Antibody contacts on a Greek key crystallin domain

How can one antibody cover a patch of oily side chains while also satisfying the charges and backbone groups beside it? That was the problem posed by this site on a beta/gamma crystallin 'Greek key' domain-containing protein from Bacillales. Its strands presented mostly aliphatic and aromatic residues, while an adjoining loop mixed glycines with phenylalanine, lysine and arginine.

Target sequence: MIYNHLGYDLDVRASVNTFYEHINGDGHKYTLLSGESQEYVGDWWNDRISSVRVGPKTLVILFEHRGFKGRIKYLENLGDTPQLFNIHQGWSNDKISSIVTYRLC

Starting antibody Fv: VH: QVQLVQSGAEVKKPGASVKVSCKASGYTFTDHSMHWVRQAPGQGLEWVGWIIPDGSFTFYAQKFRGRVTMTRDTSISTAYMELSRLRSDDTAVYYCARQQSDDDFFNSSFDPWGRGTLVTVSS VL: QAVLTQPPSVSGAPGQRVTISCTGSSSNIGGYPYVHWYQQLPGTAPKLLIYENNKRPSGVPDRFSGSKSGTSASLAITGLQAEDEADYYCQSSDISKFAKVFGGGTQLTVL

In silico complex, binder last:
Amino acid sequence: MIYNHLGYDLDVRASVNTFYEHINGDGHKYTLLSGESQEYVGDWWNDRISSVRVGPKTLVILFEHRGFKGRIKYLENLGDTPQLFNIHQGWSNDKISSIVTYRLC
Amino acid sequence: QVQLVQSGAEVKKPGASVKVSCKASGYTFTDHSMHWVRQAPGQGLEWVGWIIPDGSFTFYAQKFRGRVTMTRDTSISTAYMELSRLRSDDTAVYYCARQQSDDDFFNSSFDPWGRGTLVTVSS
Amino acid sequence: QAVLTQPPSVSGAPGQRVTISCTGSSSNIGGYPYVHWYQQLPGTAPKLLIYENNKRPSGVPDRFSGSKSGTSASLAITGLQAEDEADYYCQSSDISKFAKVFGGGTQLTVL
């Protein structure tokens, strides 16, 4: 299930976050708009995400388990252009099952 | 027995900063997130933010972003909340509260709570 | 302004039943987050009273009970006693804000 951060934000523009199968933005991919979340990334994507291109002014929070549970890793982009993060090291390597994204002001 | 012992009351002038401590005992400090909640005189409870057990992630309620910093020191089982650029409407009792569940932010209750630290901001 | 709505006060006589409501929205109580309740005696910190909608911690008498339906939750106190005079807060989480949210509190008076 995808949850949206407020149905309207006065000055928020849609910002695109891209989730990749491999590091450095390689492999299969899909997107979430900032403010969307996934209680479960789906069977194919479960434990497969290795890099994330975070859109402008966006916080992406990655959870180890579905339902926004377990350990977390956060990816914060305060800038005006997309920023790529590799998450293949540490506990988050192929362990991500749920995601929250928030538009930062 | 699980306890959260907070630092003593503070009196501050507008524009100053305050740092409140919360020393934990009776449980594995690194298994549980810590939350901060405030209560202005005669008012209800207001969530300020939280810090995860290893200290690497914090998240604050929108009204406090840019003015609050939460930290922890695992070597002494102590969590901290620092609030800067104080205003008179920051006068409140500030509580630390342990997230009861070790891995479920959305569904967890707070148990236990510290006894609170009164911060008074006046000119 | 509290995100969850509670009546400001309720009252009852010893032995009576009272209920305290807590109303939210689809992004909190109406979603999957649980509701918890805290009792705050005068001059003290809040104490967990009911967790995960309807569960009681050890030491809380069974005359306290909780429920959740739709976007609302309710705390019921039966066999009301003088020591129940306190403030009561509901608490949940809000998915859209990634935040903990509280009710405004209810002052219970035992007449």

Binder residues carry the label HC (heavy chain) or LC (light chain), unlabelled residues belong to the target, and numbering is sequential along each chain. All structures and effects on binding were computed from a model of the interface, and none was measured.

In the starting design, the first running best, CDR-H2 lay against Leu59, Ile72 and Tyr74, and CDR-L3 reached Tyr3, His5, Ile61 and Tyr102. CDR-H3 and CDR-L1 met the loop from Gly67 to Gly70.

Round 1. HC F59L was paired with HC D103S. HC Phe59 in CDR-H2 had rested on Leu59, and HC Asp103 in CDR-H3 had lain against Gly70, their backbones hydrogen bonded. Predicted affinity decreased. The variant could not be placed reliably, so its contacts were unknown. A smaller side chain may have covered Leu59 less well, but the two swaps were not separated.

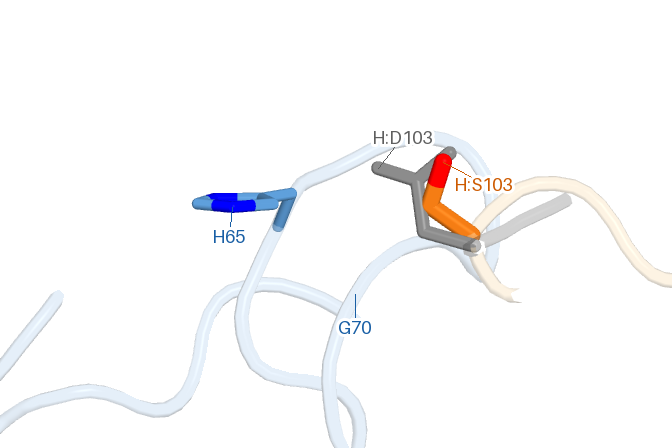
HC D103S near His65 and Gly70, overlaid on the earlier pose, with the old side chain gray, the new one orange and target residues blue. These views use one predicted model apiece and draw its polar contacts as dashes; the description keeps to bonds found in a majority of the models.

Round 2. LC Y32K replaced a CDR-L1 tyrosine that had touched Phe68 and hydrogen bonded to the Gly67 backbone. The swap was predicted to be harmless, but it was not kept. The lysine gave up those contacts and lay against Glu39, while LC Ser96 lost its backbone hydrogen bond to His5. A positive charge near the glutamate may have offset the losses.

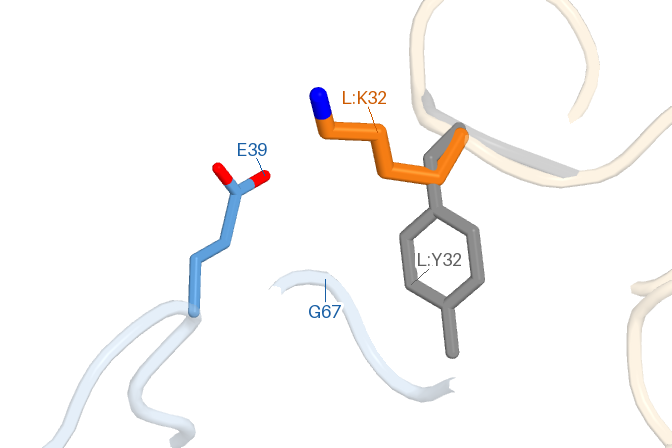
LC Y32K with Glu39 and Gly67, the old binder overlaid on the new pose.

Round 3. HC S56V came with LC F98L. The backbone of HC Ser56 in CDR-H2 had hydrogen bonded to Tyr74, and LC Phe98 in CDR-L3 had sat against Ile61 and Tyr102. Predicted affinity was about unchanged, and the running best stayed. The valine kept the backbone bond and added packing against Tyr74, although the bond from LC Ser96 to His5 was lost. The leucine reached the same partners as the phenylalanine, suggesting that this patch did not require a ring.

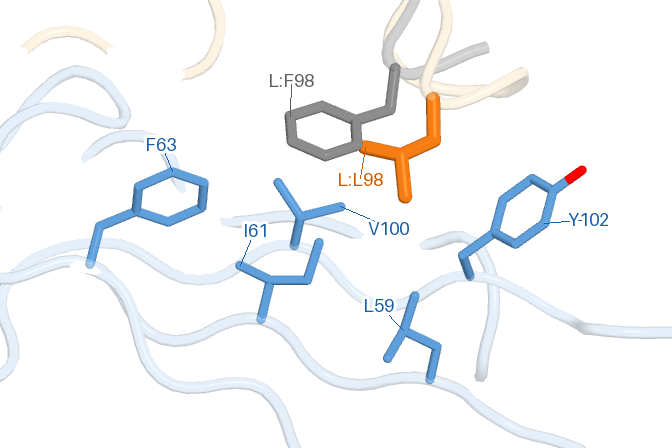
LC F98L among Leu59, Ile61, Phe63, Val100 and Tyr102.

Round 4. HC F106D and LC F98H replaced two phenylalanines, the first in CDR-H3 against Phe68 and the second against Ile61 and Tyr102. The modelled interaction got much weaker, and no dependable pose emerged. Burying charged or polar groups against nonpolar surface costs them their contacts with water, a penalty that either swap might have incurred.

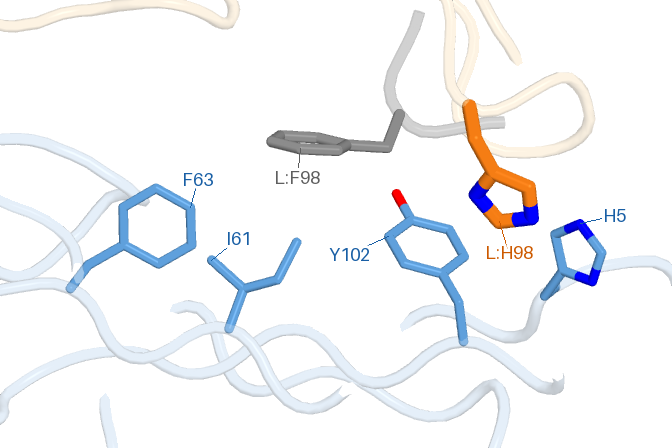
LC F98H overlaid on the earlier pose, with His5, Ile61, Phe63 and Tyr102.

Round 5. A stretch of CDR-L3 changed through LC I95F, LC S96Q, LC K97Y and LC F98V. LC Ile95 had touched Tyr3 and bonded through its backbone to Tyr102, and LC Ser96 had engaged His5. LC Lys97 had only grazed His5 and Tyr102, while LC Phe98 had covered Ile61 and Tyr102. The predicted effect was negative. With the pose uncertain and four neighbours reshaped together, no single cause could be identified.

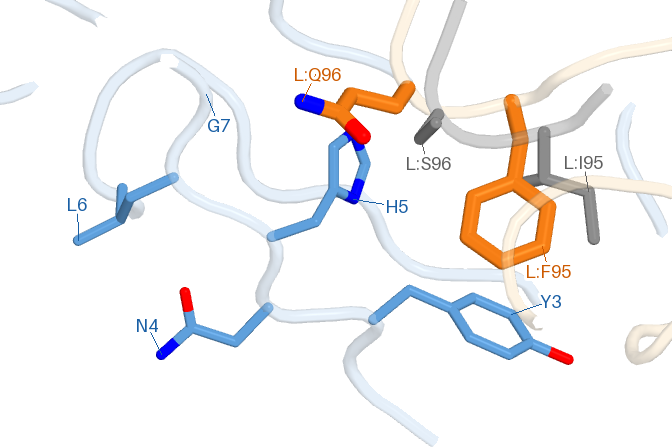
LC S96Q and LC I95F beside Tyr3, Asn4, His5, Leu6 and Gly7.

Round 6. HC H32Y altered a CDR-H1 residue with no lasting target contact, and HC I52N replaced a CDR-H2 residue that had leaned on Ile72. The predicted effect was neutral, and neither swap was retained. The pose shifted, leaving HC Asn52 just brushing Tyr74. HC Phe57 gained Glu76, HC Asp103 gained Arg71, and LC Tyr32 hydrogen bonded to Glu39. CDR-H3, however, lost its backbone bond with Gly70 and its packing on Lys69 and Phe68. Gains and losses apparently balanced.

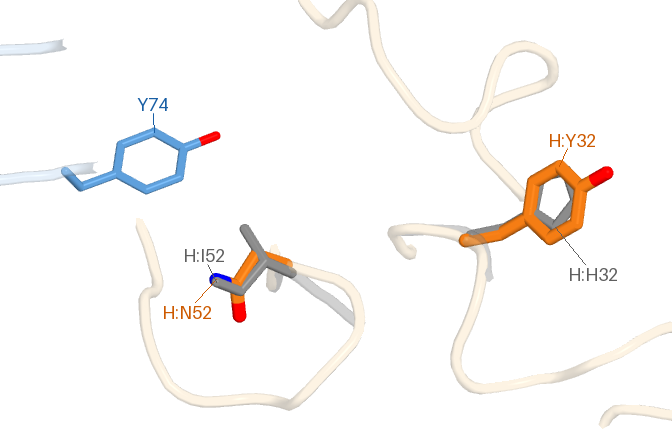
HC I52N and HC H32Y with Tyr74, the old binder overlaid on the new pose.

Round 7. The swaps were HC F106Y, LC Y32W, LC I95Y and LC K97H. HC Phe106 and LC Tyr32 had shared Phe68, LC Ile95 had met Tyr3 and Tyr102, and LC Lys97 had been peripheral. The set was predicted to be harmful, and it yielded no trustworthy contacts. Larger aromatic groups may have crowded the interface, though none was tested alone.

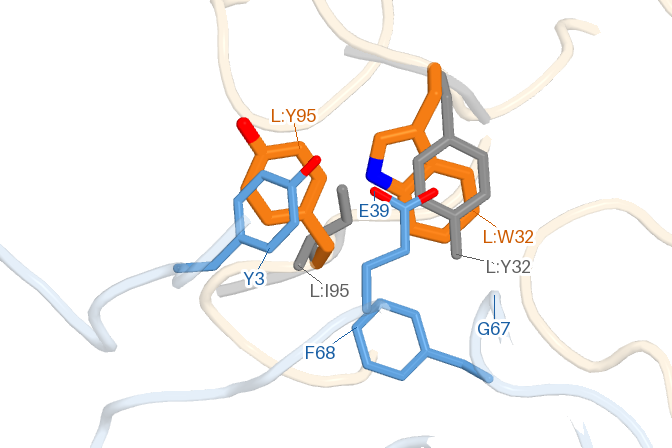
LC Y32W and LC I95Y overlaid on the earlier pose, with Tyr3, Glu39, Gly67 and Phe68.

Round 8. HC D103H, LC Y32N, LC I95Y and LC K97M were made together. The first three positions had supplied hydrogen bonds to Gly70, Gly67 and Tyr102 respectively, while the lysine had made only glancing contact. Predicted affinity decreased sharply, and the binding geometry was unresolved. The short asparagine may have failed to reach the target loop, or the new tyrosine may have fitted poorly.

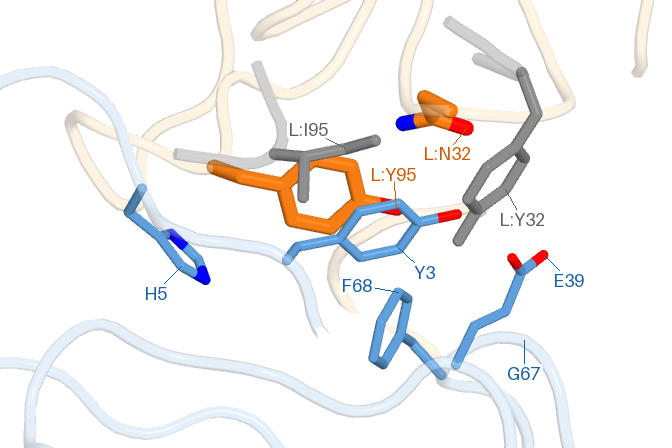
LC I95Y and LC Y32N with Tyr3, His5, Glu39, Gly67 and Phe68.

Round 9. LC I95F and LC S96M changed the CDR-L3 pair that had engaged Tyr3, His5 and Tyr102. The modelled interaction got weaker, with no settled pose. Both replacements were bulkier, so one plausible reading was that this turn had little spare room.

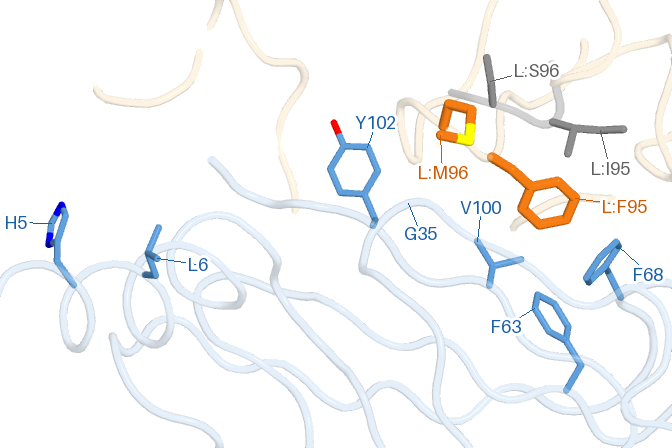
LC S96M and LC I95F with His5, Leu6, Gly35, Phe63, Phe68, Val100 and Tyr102.

Round 10. HC I52N, HC T58R and HC S101N were combined with LC F98L. HC Ile52 had touched Ile72, and LC Phe98 had touched Ile61 and Tyr102. Neither HC Thr58 in CDR-H2 nor HC Ser101 in CDR-H3 had a steady target partner. Predicted affinity increased, and all four swaps entered the running best. LC Leu98 preserved the packing, HC Asn52 skimmed Tyr74, the other two still made no regular contact, and LC Ser96 lost its bond to His5. These contacts did not explain the gain, and no single swap could be credited.

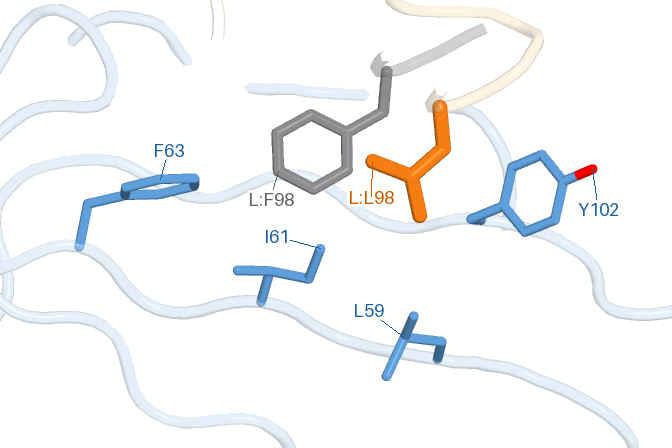
LC F98L with Leu59, Ile61, Phe63 and Tyr102.

Round 11. LC L98N alone replaced the leucine lying against Ile61 and Tyr102. The predicted effect was strongly negative, and the antibody no longer had a well-defined placement. Because asparagine is close to leucine in size but polar, the comparison pointed to hydrophobicity as the property this position needed.

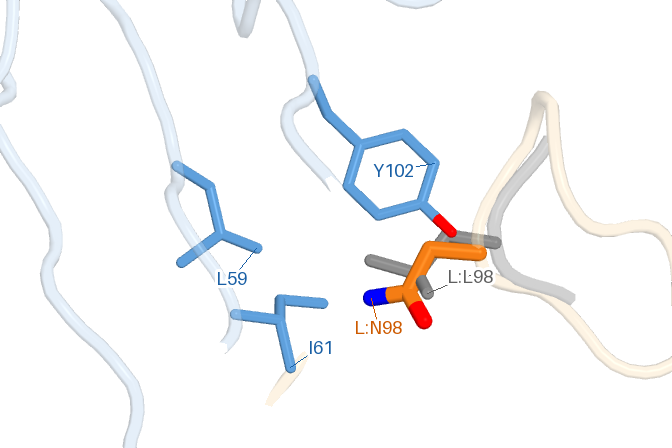
LC L98N facing Leu59, Ile61 and Tyr102.

Round 12. HC F57N exchanged a CDR-H2 ring that spanned Leu59 and Tyr74 in the running best. The modelled interaction became far weaker. No reliable new contacts could be read, but a small amide probably could not replace the broad nonpolar face that had covered these strand residues.

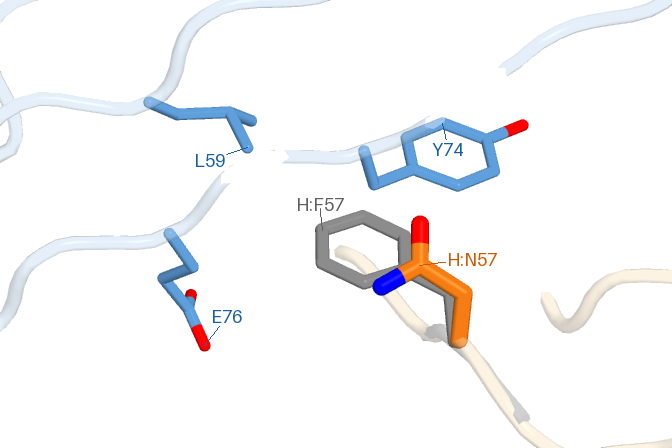
HC F57N overlaid on the earlier pose, with Leu59, Tyr74 and Glu76.

Round 13. HC D103A accompanied LC Y32H. The aspartate had shared a backbone hydrogen bond with Gly70, and the tyrosine had bonded to Gly67 while lying along Gly67, Phe68 and Lys69. Together the swaps were predicted to be harmful. The alanine touched Arg71, the histidine hydrogen bonded to Glu39 and still met Gly67 and Phe68, and HC Phe106 gained Phe63. However, the bonds to Gly70 and Gly67 disappeared, as did the salt bridge from HC Asp104 to Lys69. Those losses along the loop probably outweighed the additions.

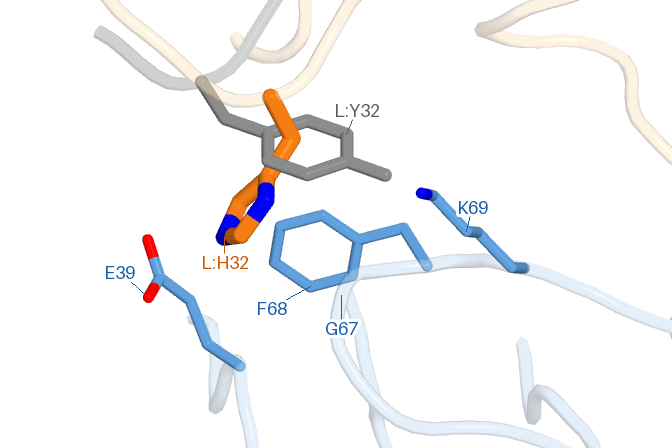
LC Y32H with Glu39, Gly67, Phe68 and Lys69.

Round 14. HC S56T was joined by HC D103Y. HC Ser56 by now had no persistent target contact, and HC Asp103 offered only its backbone bond with Gly70. The modelled interaction got stronger, and both swaps were carried forward. The tyrosine kept that bond and also packed against Gly70 and Arg71, whereas the threonine found no steady partner. Glycine leaves its backbone open to a flat ring, and arginine often lies against aromatics, so the tyrosine was the likelier contributor, although it was not isolated.

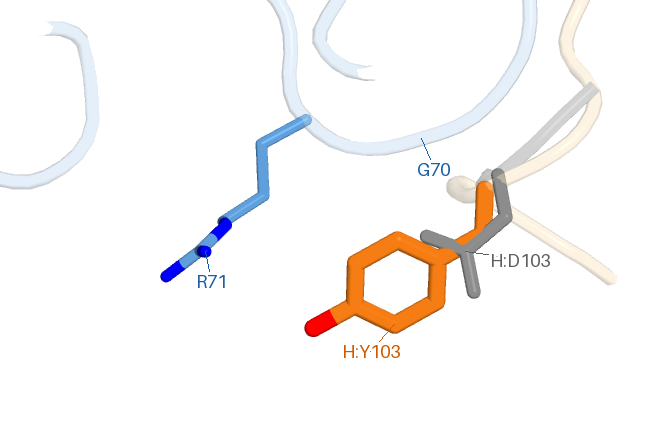
HC D103Y beside Gly70 and Arg71.

Round 15. HC N107E was tried with LC I95F. HC Asn107 in CDR-H3 had scarcely reached Lys69, while LC Ile95 now lay on His5 and still bonded to Tyr102. Predicted affinity decreased greatly, and the pose was too uncertain to show whether the glutamate paired with Lys69. An aromatic replacement for LC Ile95 had again accompanied a loss, suggesting a poor fit, but the added charge could also have been responsible.

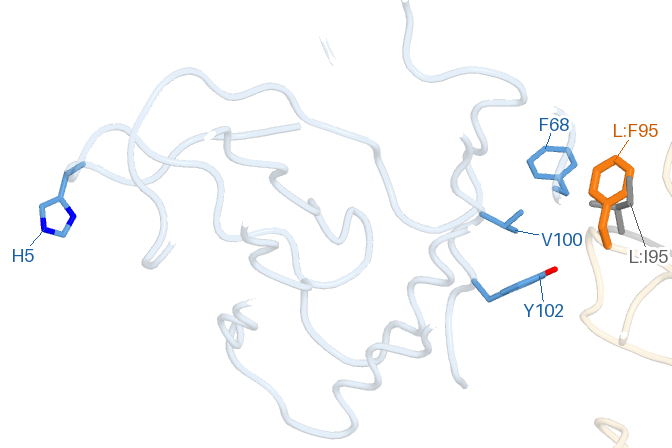
LC I95F with His5, Phe68, Val100 and Tyr102.

Round 16. HC Y103D was combined with HC S109W, HC F110L and LC K97L. HC Tyr103 had covered Gly70 and Arg71, the other two CDR-H3 residues had lacked stable target contacts, and LC Lys97 had brushed Tyr102. The combination was predicted to be very harmful. The aspartate retained the backbone bond without the ring's packing, and HC Asp104 lost its salt bridge to Lys69, although HC Phe57 gained Glu76. The other swapped residues made no new contacts, but those in CDR-H3 may have disturbed the loop's support.

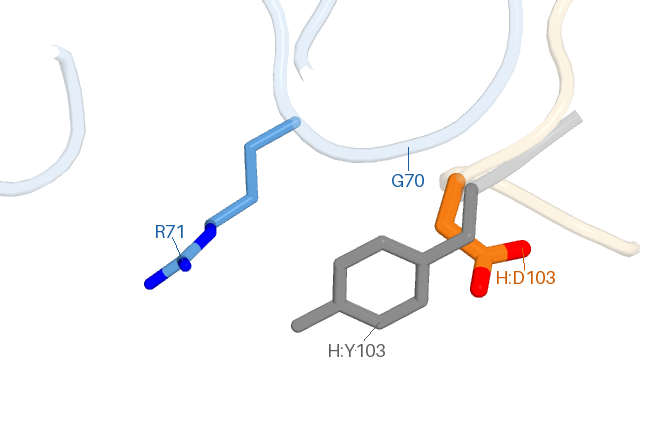
HC Y103D beside Gly70 and Arg71.

Round 17. HC Q99L changed a residue at the base of CDR-H3 that had no consistent contact with the target. The swap was predicted to be helpful and joined the running best. The leucine had no steady target partner either, but LC Ile95 now reached Phe68. The benefit was presumably indirect, perhaps through packing within the antibody that adjusted its loops.

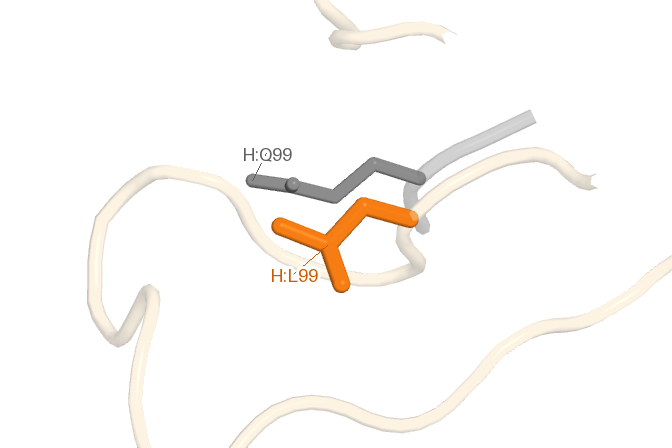
HC Q99L, with no target residue near enough to be drawn.

The round 17 variant was the best overall, with a predicted interaction far stronger than that of the start. It carried HC I52N, HC S56T, HC T58R, HC Q99L, HC S101N, HC D103Y and LC F98L, and its interface was modelled with confidence.

Final antibody Fv: VH: QVQLVQSGAEVKKPGASVKVSCKASGYTFTDHSMHWVRQAPGQGLEWVGWINPDGTFRFYAQKFRGRVTMTRDTSISTAYMELSRLRSDDTAVYYCARLQNDYDFFNSSFDPWGRGTLVTVSS VL: QAVLTQPPSVSGAPGQRVTISCTGSSSNIGGYPYVHWYQQLPGTAPKLLIYENNKRPSGVPDRFSGSKSGTSASLAITGLQAEDEADYYCQSSDISKLAKVFGGGTQLTVL

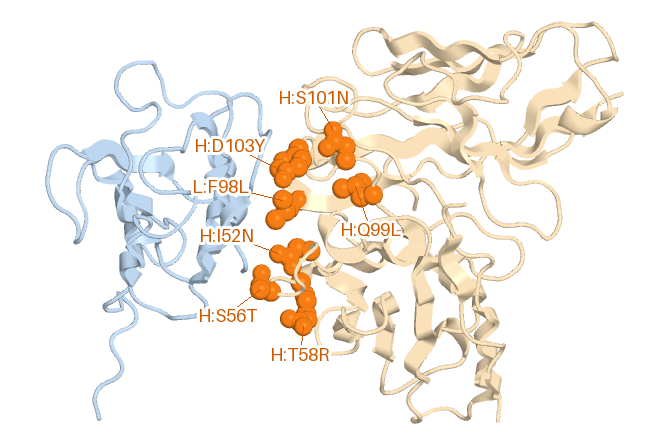
The whole final complex, with the target pale blue, the binder pale orange and side chains that differ from the start as orange spheres.

Over the target's strands, the predictions favored a nonpolar cover. The clearest cases were HC Phe57 on Leu59 and Tyr74, and leucine or phenylalanine at LC position 98 on Ile61 and Tyr102. The final model extended this cover with HC Trp50 on Tyr74, HC Phe59 on Leu59 and Tyr102, and HC Phe106 on Phe63, Phe68 and Val100, while the framework residue HC Arg65 hydrogen bonded to Tyr102.

Along the target's loop, they favored polar bonds backed by packing. HC Tyr103 paired its backbone with Gly70 and lay against Arg71, the acidic HC Asp104 met Lys69, and LC Tyr32 engaged Gly67 and Phe68, though lysine was tolerated in its place. Leucine was preferred to glutamine at HC position 99, behind the contact surface. The predictions argued most directly against a small polar residue such as asparagine at HC position 57 or LC position 98. Less certainly, since the evidence came from combined swaps, they disfavored replacing LC Ile95 with an aromatic ring, putting a charge at HC position 106, and making changes that cost the salt bridge to Lys69.